# Mutating a minibinder against a cyanobacterial acetyltransferase

The target is a GNAT family N-acetyltransferase from Cyanophyceae.

Target sequence: MEETIRIRAINRQDWDRVLKGFEAQNMQQVLEVVRSDGQKAGTICESQDGKCYVNGHPETDYASLQAAATALMKGEAES

Starting binder sequence: MSKYVYYIRLTLDSEDKAYKVMLMLAKEFSDSNLWIHLTKDGGYYVLIFEYEDDDDDILEEIKEFAEEVIELFGLDGPEVYLEYEKDQ

The predicted pose of the binder on its target:
């Protein structure tokens, strides 16, 4: 049995509080990523231009939200 | 604690497909209290859709969208299962 992941979209009214290193107006999607035990793994986001990030790490862009989530779950980028 | 947990179970043979489906559903139901669980079981991936609500108004929408997703990604045959279950 392998590690599970949960995701849910974050309400837009909360983006300003959640985003670190990003402007909410530049984002089109923000997702909460949670481990199966209920611990938050972090937040991932997608900018209007289609680049994806782990929240708090604007220095590293990903080609997809999948890649950002994978990096987050591996512990390569935590927020 | 969830009041209703609806299990629509999709079994996929590709991590890439599993993530695409998971992320598409999260975006589609961003207005809903919908959580999407991904479990890896041996050589395949199982998506389970969970939402917390005190009624079942959204059930038909989730079922309809899951059927659309199955068709869109070509998720048919013995490797794809759609199950529905109400947990109280």
């Amino acid at each position: 049995m392998e590690e599970t992941i949960r995701i849910r979209a974050i309400n837009r009214q909360d983006w300003d509080r959640v985003l670190k290193g990003f402007e909410a107006q530049n984002m089109q999607q923000v997702l909460e990523v949670v481990r199966s035990d209920g611990q938050k793994a972090g937040t991932i986001c997608e900018s209007q231009d289609g680049k994806c990030y782990v929240n708090g790490h604007p220095e590293t862009d990903y080609a997809s939200l999948q890649a950002a989530a994978t990096a987050l779950m591996k512990g390569e980028a935590e927020s | 604690m969830s009041k209703y947990v609806y299990y629509i179970r999709l079994t996929l043979d590709s991590e890439d497909k599993a993530y695409k489906v998971m992320l598409m559903l999260a975006k589609e139901f961003s207005d809903s209290n919908l959580w999407i669980h991904l479990t890896k079981d041996g050589g395949y991936y199982v998506l389970i859709f969970e939402y917390e609500d005190d009624d079942d108004d959204i059930l038909e929408e989730i079922k309809e969208f899951a059927e659309e997703v199955i068709e869109l990604f070509g998720l048919d045959g013995p490797e794809v299962y759609l199950e529905y279950e109400k947990d109280q």

Every structure and binding outcome here is computed by a prediction model rather than measured.

1. We begin with Tyr19Met and Ile36Thr in the binder, and predicted affinity decreases. Residue 19, on the first helix, still rests against target Gln66, and residue 36, on the second strand, keeps its backbone hydrogen bond with target Ile7. Farther along that strand, however, packing against target Thr4 and Ile5 is lost. The starting design remains the parent.

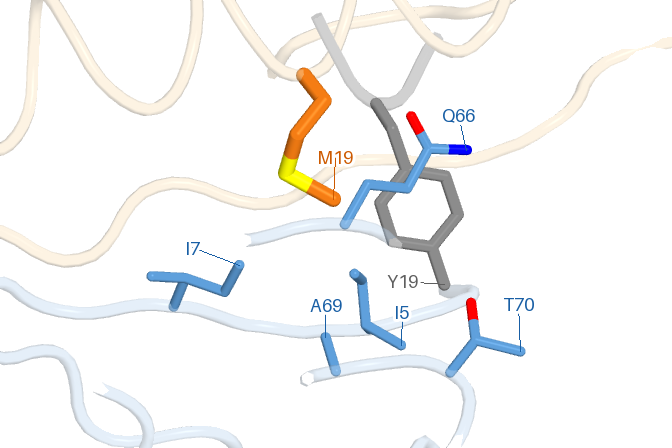
Tyr19Met near target Ile5 and Gln66, with the old side chain gray, the new one orange and target residues blue. Here and below, any dashes link polar atoms that lie close in one sampled model; the text counts only contacts that most of the models share.

2. Leu23Phe, Ala26Asp, Leu34Pro and Ile36Thr together leave predicted affinity about unchanged. Binder Leu23 touches target Leu65 and Gln66, while phenylalanine also reaches Ile7, Leu31 and Ile44. Binder Asp26 adds a hydrogen bond to the backbone of target Ala9. These gains may be offset elsewhere, perhaps by proline, which often fits poorly in a strand. The parent stays.

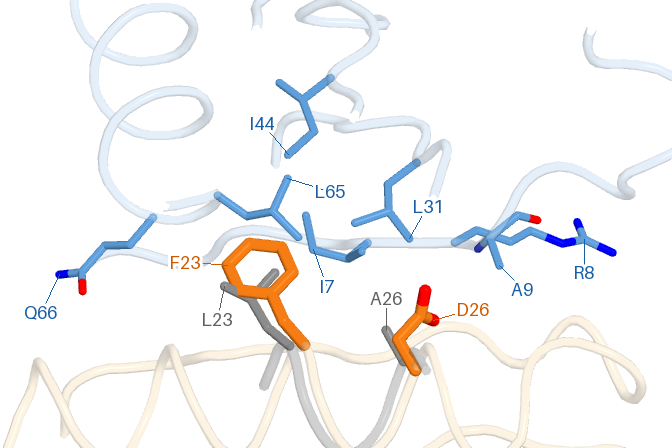
Leu23Phe and Ala26Asp with target Ile7, Ala9, Leu31, Ile44 and Leu65.

3. The combination of Glu15Ile, Tyr19Arg, Leu34Phe and Leu38Lys is strongly disfavored by the calculation. The binder can no longer be placed reliably, so we have no new contacts to inspect. In the parent, Tyr19 and Leu38 lie against target Gln66 and Ile5, respectively, and charged side chains may suit those spots poorly.

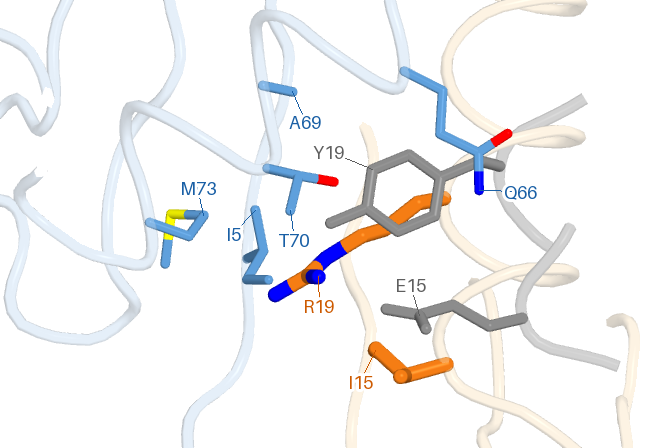
Tyr19Arg and Glu15Ile with target Ile5, Gln66 and Met73.

4. With Glu15Arg and Tyr19Ser, predicted affinity decreases. Again, no dependable arrangement emerges. Binder Glu15 only grazes target Gln66 in the parent, so losing the ring of Tyr19 seems the likelier cause, though the charge reversal could contribute.

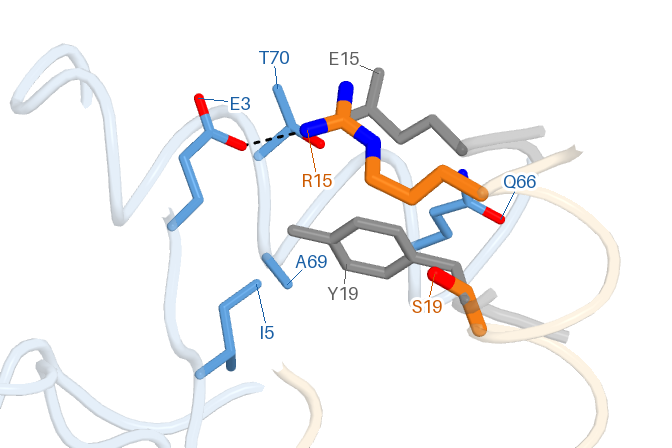
Tyr19Ser and Glu15Arg with target Glu3, Ile5 and Gln66.

5. Next come Leu23Phe and His37Ser, and predicted affinity increases greatly. The phenylalanine extends beyond leucine's reach to target Ile7, Leu31 and Ile44, a hydrophobic patch that plausibly suits a broad ring, and its backbone hydrogen-bonds to target Gln29. Binder Ser37 hydrogen-bonds to target Arg6, where histidine only packs, and binder Glu50 gains a salt bridge to that arginine. The two mutations share the credit, and this variant becomes the parent.

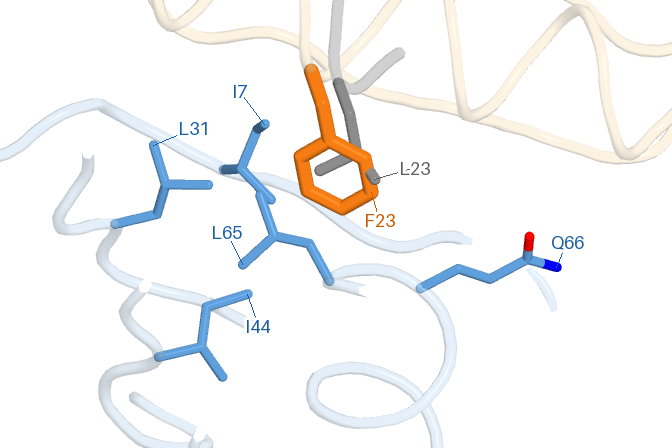
Leu23Phe among target Ile7, Leu31, Ile44, Leu65 and Gln66.

6. Ala26His, Trp35Thr, Leu38Trp and Thr39Tyr are, as a set, heavily disfavored by the calculation. Binder His26 gains a hydrogen bond to the backbone of target Ile7. But shrinking binder Trp35 gives up packing against target Ile7 and Val34, and the strand loses hydrogen bonds to target Thr4 and Arg6. Those losses probably outweigh anything the histidine offers.

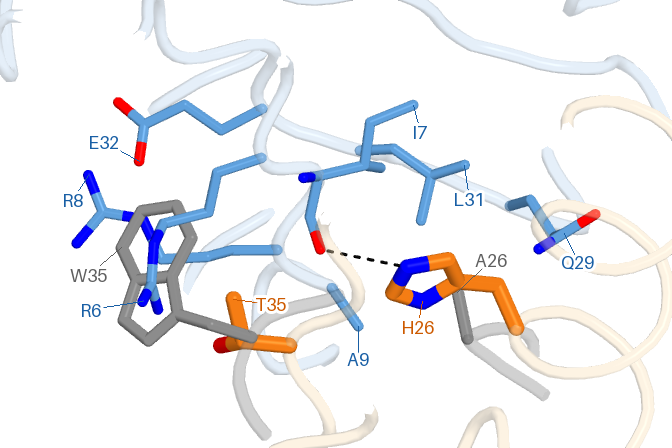
Trp35Thr and Ala26His with target Arg6, Ile7, Arg8 and Leu31.

7. With Tyr19Ile, Met22Leu, Leu34Met and Thr39Ile, predicted affinity decreases. Lacking a hydroxyl, binder Ile39 gives up the hydrogen bond to target Thr4 and leans on Met1. Binder Lys27 leaves target Gln28 and Gln29 for a salt bridge with Glu46. Gains and losses are mixed, and no single cause stands out.

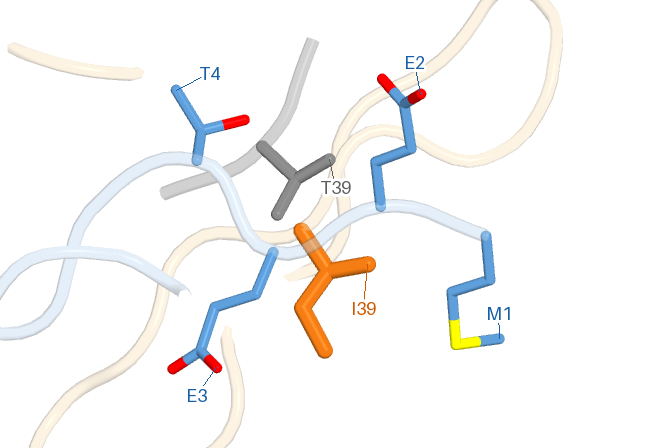
Thr39Ile beside target Met1 through Thr4.

8. The pair Met22Ile and Asp31Thr is disfavored by the calculation. Binder residue 22 still meets target Ile7, and residue 31 stays at the fringe. Binder Thr39 trades its hydrogen bond to target Thr4 for simple packing, a small change that may not explain the result.

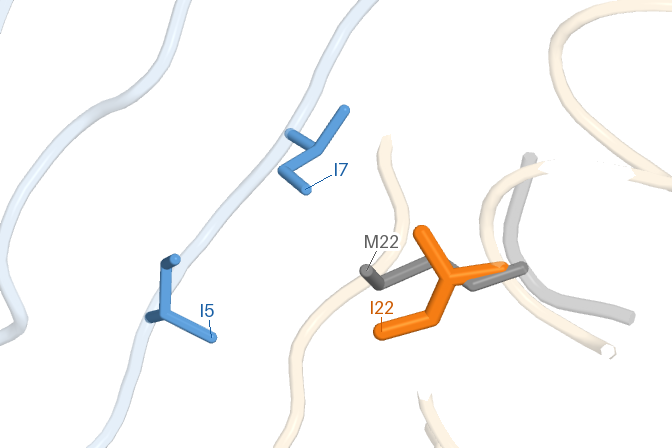
Met22Ile with target Ile5 and Ile7.

9. Now take Phe23Leu, Ile36Val, Leu38Trp and Thr39Ser: predicted affinity decreases sharply. Back to leucine, binder residue 23 holds only target Leu65. The strand keeps its backbone pairing, but hydrogen bonds to target Thr4, Arg6 and Gln28 disappear. Uncovering the hydrophobic patch is probably part of the cost.

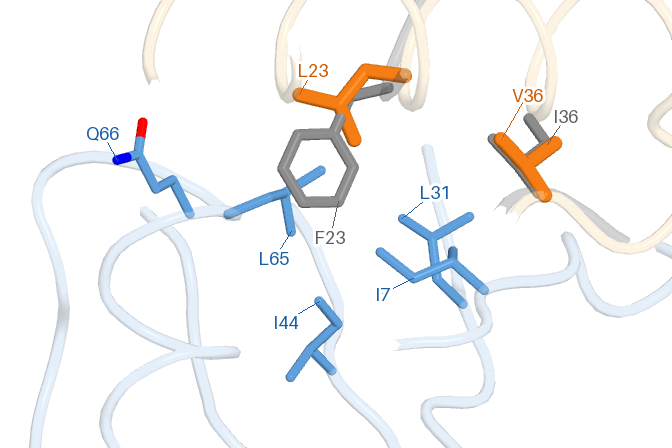
Phe23Leu and Ile36Val with target Ile7, Leu31, Ile44 and Leu65.

10. Phe23Met with Lys27Ala is strongly disfavored by the calculation. The methionine also contacts only target Leu65, suggesting that the patch needs the ring's shape as well as hydrophobicity. The alanine removes a hydrogen bond to target Gln28, however, so we cannot separate the two effects.

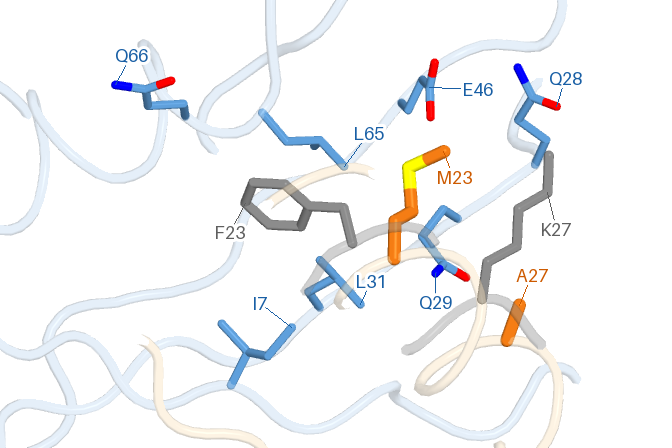
Phe23Met and Lys27Ala with target Gln28, Gln29, Leu31 and Leu65.

11. For Tyr19Phe, Ala26His, Lys27Arg and Lys40Pro, predicted affinity increases. Where alanine hardly reaches the target, binder His26 hydrogen-bonds to the backbone of target Ile7 and nestles against Ile7, Arg8 and Leu31, apparently filling a gap. Binder Phe19 adds contact with target Ile5, Arg27 keeps the bond to target Gln28, and Pro40 meets target Glu2. All four pass into the new parent.

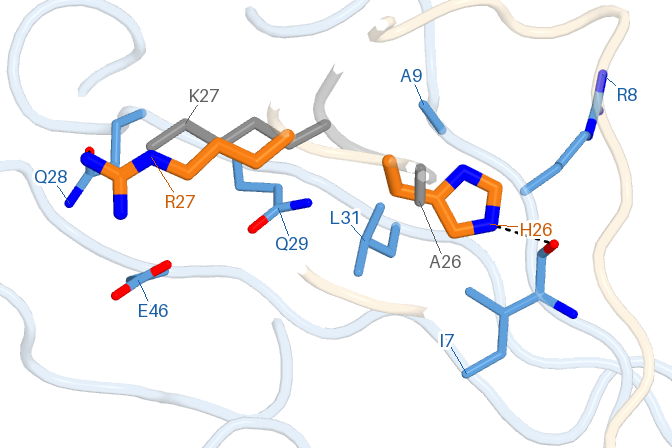
Ala26His and Lys27Arg with target Ile7, Arg8, Gln28 and Leu31.

12. His26Glu, Arg27Thr, Ser32Gly and Ile36Leu bring a large decrease in predicted affinity. Binder residues 26 and 27 now both hydrogen-bond to target Gln29, abandoning the Ile7 backbone and Gln28. A charged glutamate cannot donate a hydrogen bond as histidine can, which may matter here. Binder Phe23 also slips off target Ile44.

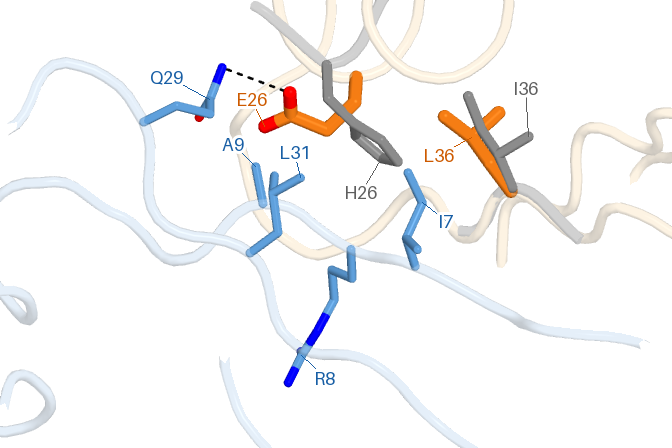
His26Glu and Ile36Leu with target Ile7, Ala9, Gln29 and Leu31.

13. The variant carrying Asp16Ala, Ser32Pro, Leu38Ile and Ala66Leu is favored by the calculation. Binder Ile38 keeps its backbone bond and adds packing against target Met1 and Ile5, while binder Pro40 and Tyr45 also gather around Met1. Binder Pro32 rests on target Asn11, and binder Leu66 makes no lasting contact. The added packing seems to outweigh lost hydrogen bonds, including those to target Asn11 and Gln66. This becomes the parent.

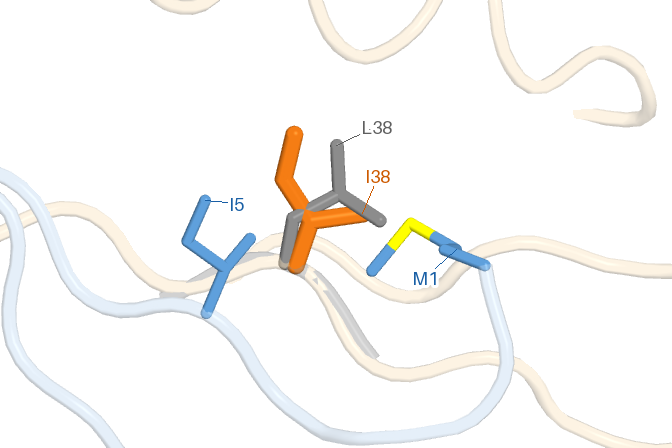
Leu38Ile with target Met1 and Ile5.

14. With Pro32Ala, Ile36Val, Ser37Thr and Ile38Tyr, predicted affinity decreases steeply. The binder shifts: its Tyr38 reaches target Gln66, while its Phe19 loses target Met1, Ile5 and Gln66. The bulky tyrosine may be crowding the helix aside. Binder Ala32 also lets go of target Asn11.

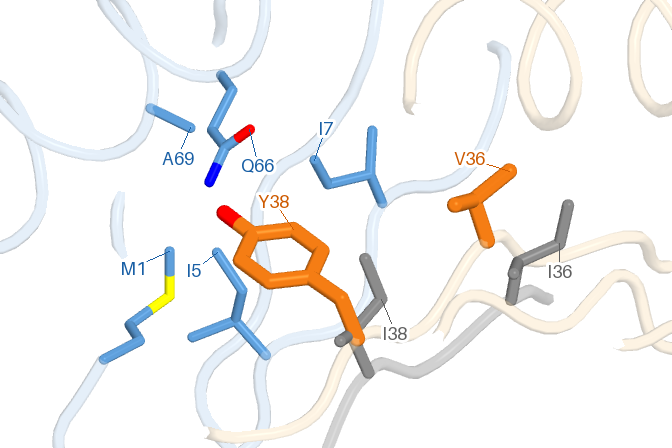
Ile38Tyr and Ile36Val with target Met1, Ile5, Ile7 and Gln66.

15. Ile48Val and Ile70Leu make essentially no difference to predicted affinity. Neither binder position touches the target consistently, before or after, and both mutations are conservative. We keep the parent.

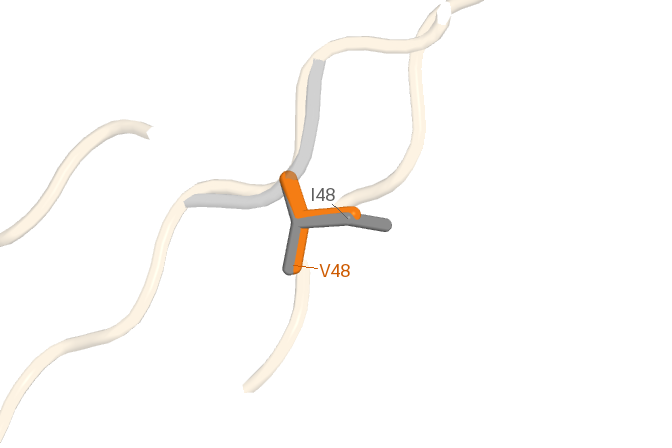
Ile48Val, with no target residue near enough to draw.

16. Tyr7Ile, Met22Ile, Ser30Pro and Asn33Asp are together neither favored nor disfavored by the calculation, so the parent stands. Of these binder positions, only 22 presses on the target, at Ile7, and it does so with either side chain. Elsewhere, a gained hydrogen bond to target Gln29 may help balance a lost salt bridge to Glu46.

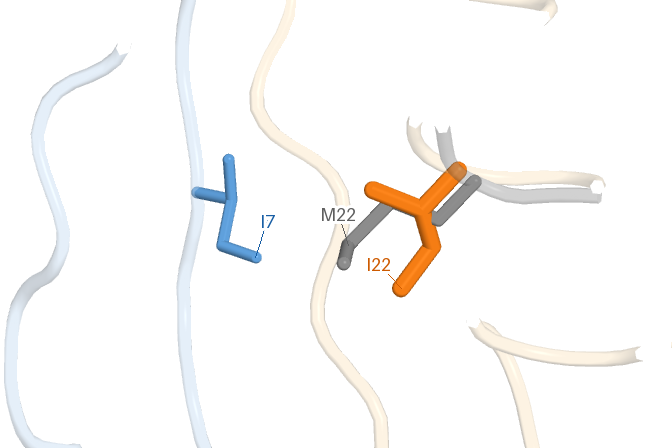
Met22Ile beside target Ile7.

17. After Arg27Ser and Tyr45Arg, predicted affinity holds roughly level. Binder Ser27 is too short to keep the links to target Gln28 and Glu46. Binder Arg45, meanwhile, replaces packing on target Met1 with a hydrogen bond to its backbone and a salt bridge to Glu2. The effects may cancel, and neither mutation is kept.

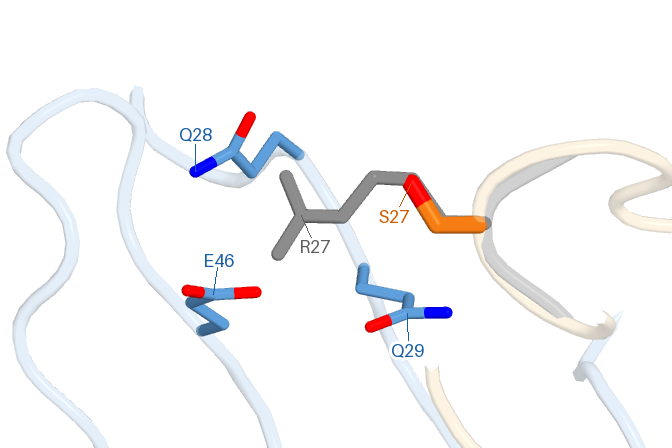
Arg27Ser with target Gln28, Gln29 and Glu46.

18. Met22Phe plus Leu34Ile is strongly disfavored by the calculation. Both binder positions keep much the same contacts, although binder Ser37 loses touch with target Arg6. The contacts do not account for so large an effect.

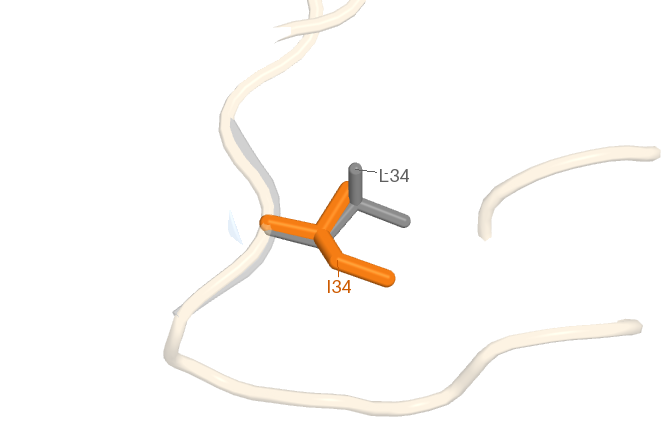
Leu34Ile, with no target residue within drawing distance.

19. With His26Arg, Asp31Gly, Pro32Ser and Ser37Ala, predicted affinity decreases greatly. Binder Arg26 reproduces neither histidine's bond to target Ile7 nor its close packing, while binder residues 32 and 37 withdraw from target Asn11 and Arg6. Contacts with target Ile5 and Ile44 are lost too, suggesting a general loosening.

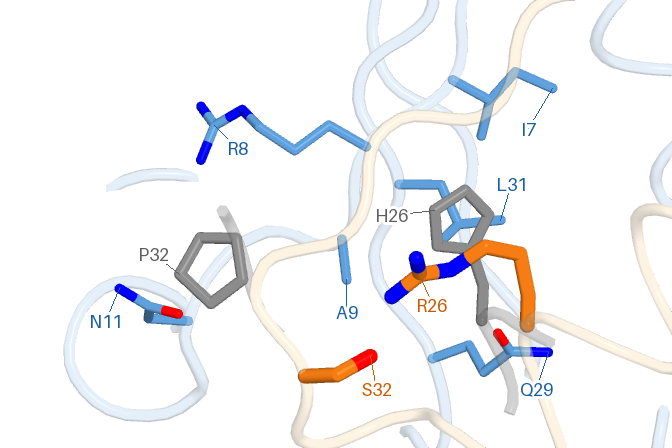
His26Arg and Pro32Ser with target Ile7, Asn11, Gln29 and Leu31.

The best design is therefore variant 13, which also inherits the mutations of variants 5 and 11. Its modelled interface is confident, and the calculation favors it far above the start.

Final binder sequence: MSKYVYYIRLTLDSEAKAFKVMFMLHREFSDPNLWISITPDGGYYVLIFEYEDDDDDILEEIKEFLEEVIELFGLDGPEVYLEYEKDQ

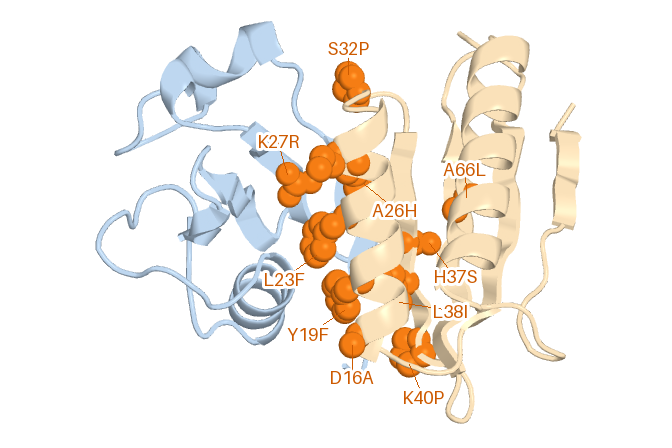
The final complex, with the target pale blue, the binder pale orange and side chains that differ from the start as orange spheres.

So what does this target want? The predictions favor a binder strand whose residues 36 and 38 pair, backbone to backbone, with target Ile7 and Ile5. Along it, a large ring at 35 covers target Arg6 through Arg8 and Val34, and a branched aliphatic side chain at 38 meets Met1 and Ile5. Binder Thr39 and Glu50 add polar links to target Thr4 and Arg6.

On the binder's helix, the predictions favor phenylalanine at 23 for the patch around target Ile7, Leu31, Ile44 and Leu65, histidine at 26 for the Ile7 backbone, and an aromatic ring at 19 against target Gln66. Binder Arg27 appears more negotiable, at least when polar contacts are gained elsewhere.

The binder changes to avoid are losing the rings at 19, 23, 26 or 35, putting lysine or an aromatic residue at 38, and perhaps placing phenylalanine at 22. Because every variant combines mutations, these preferences remain inferences from the pattern of predictions.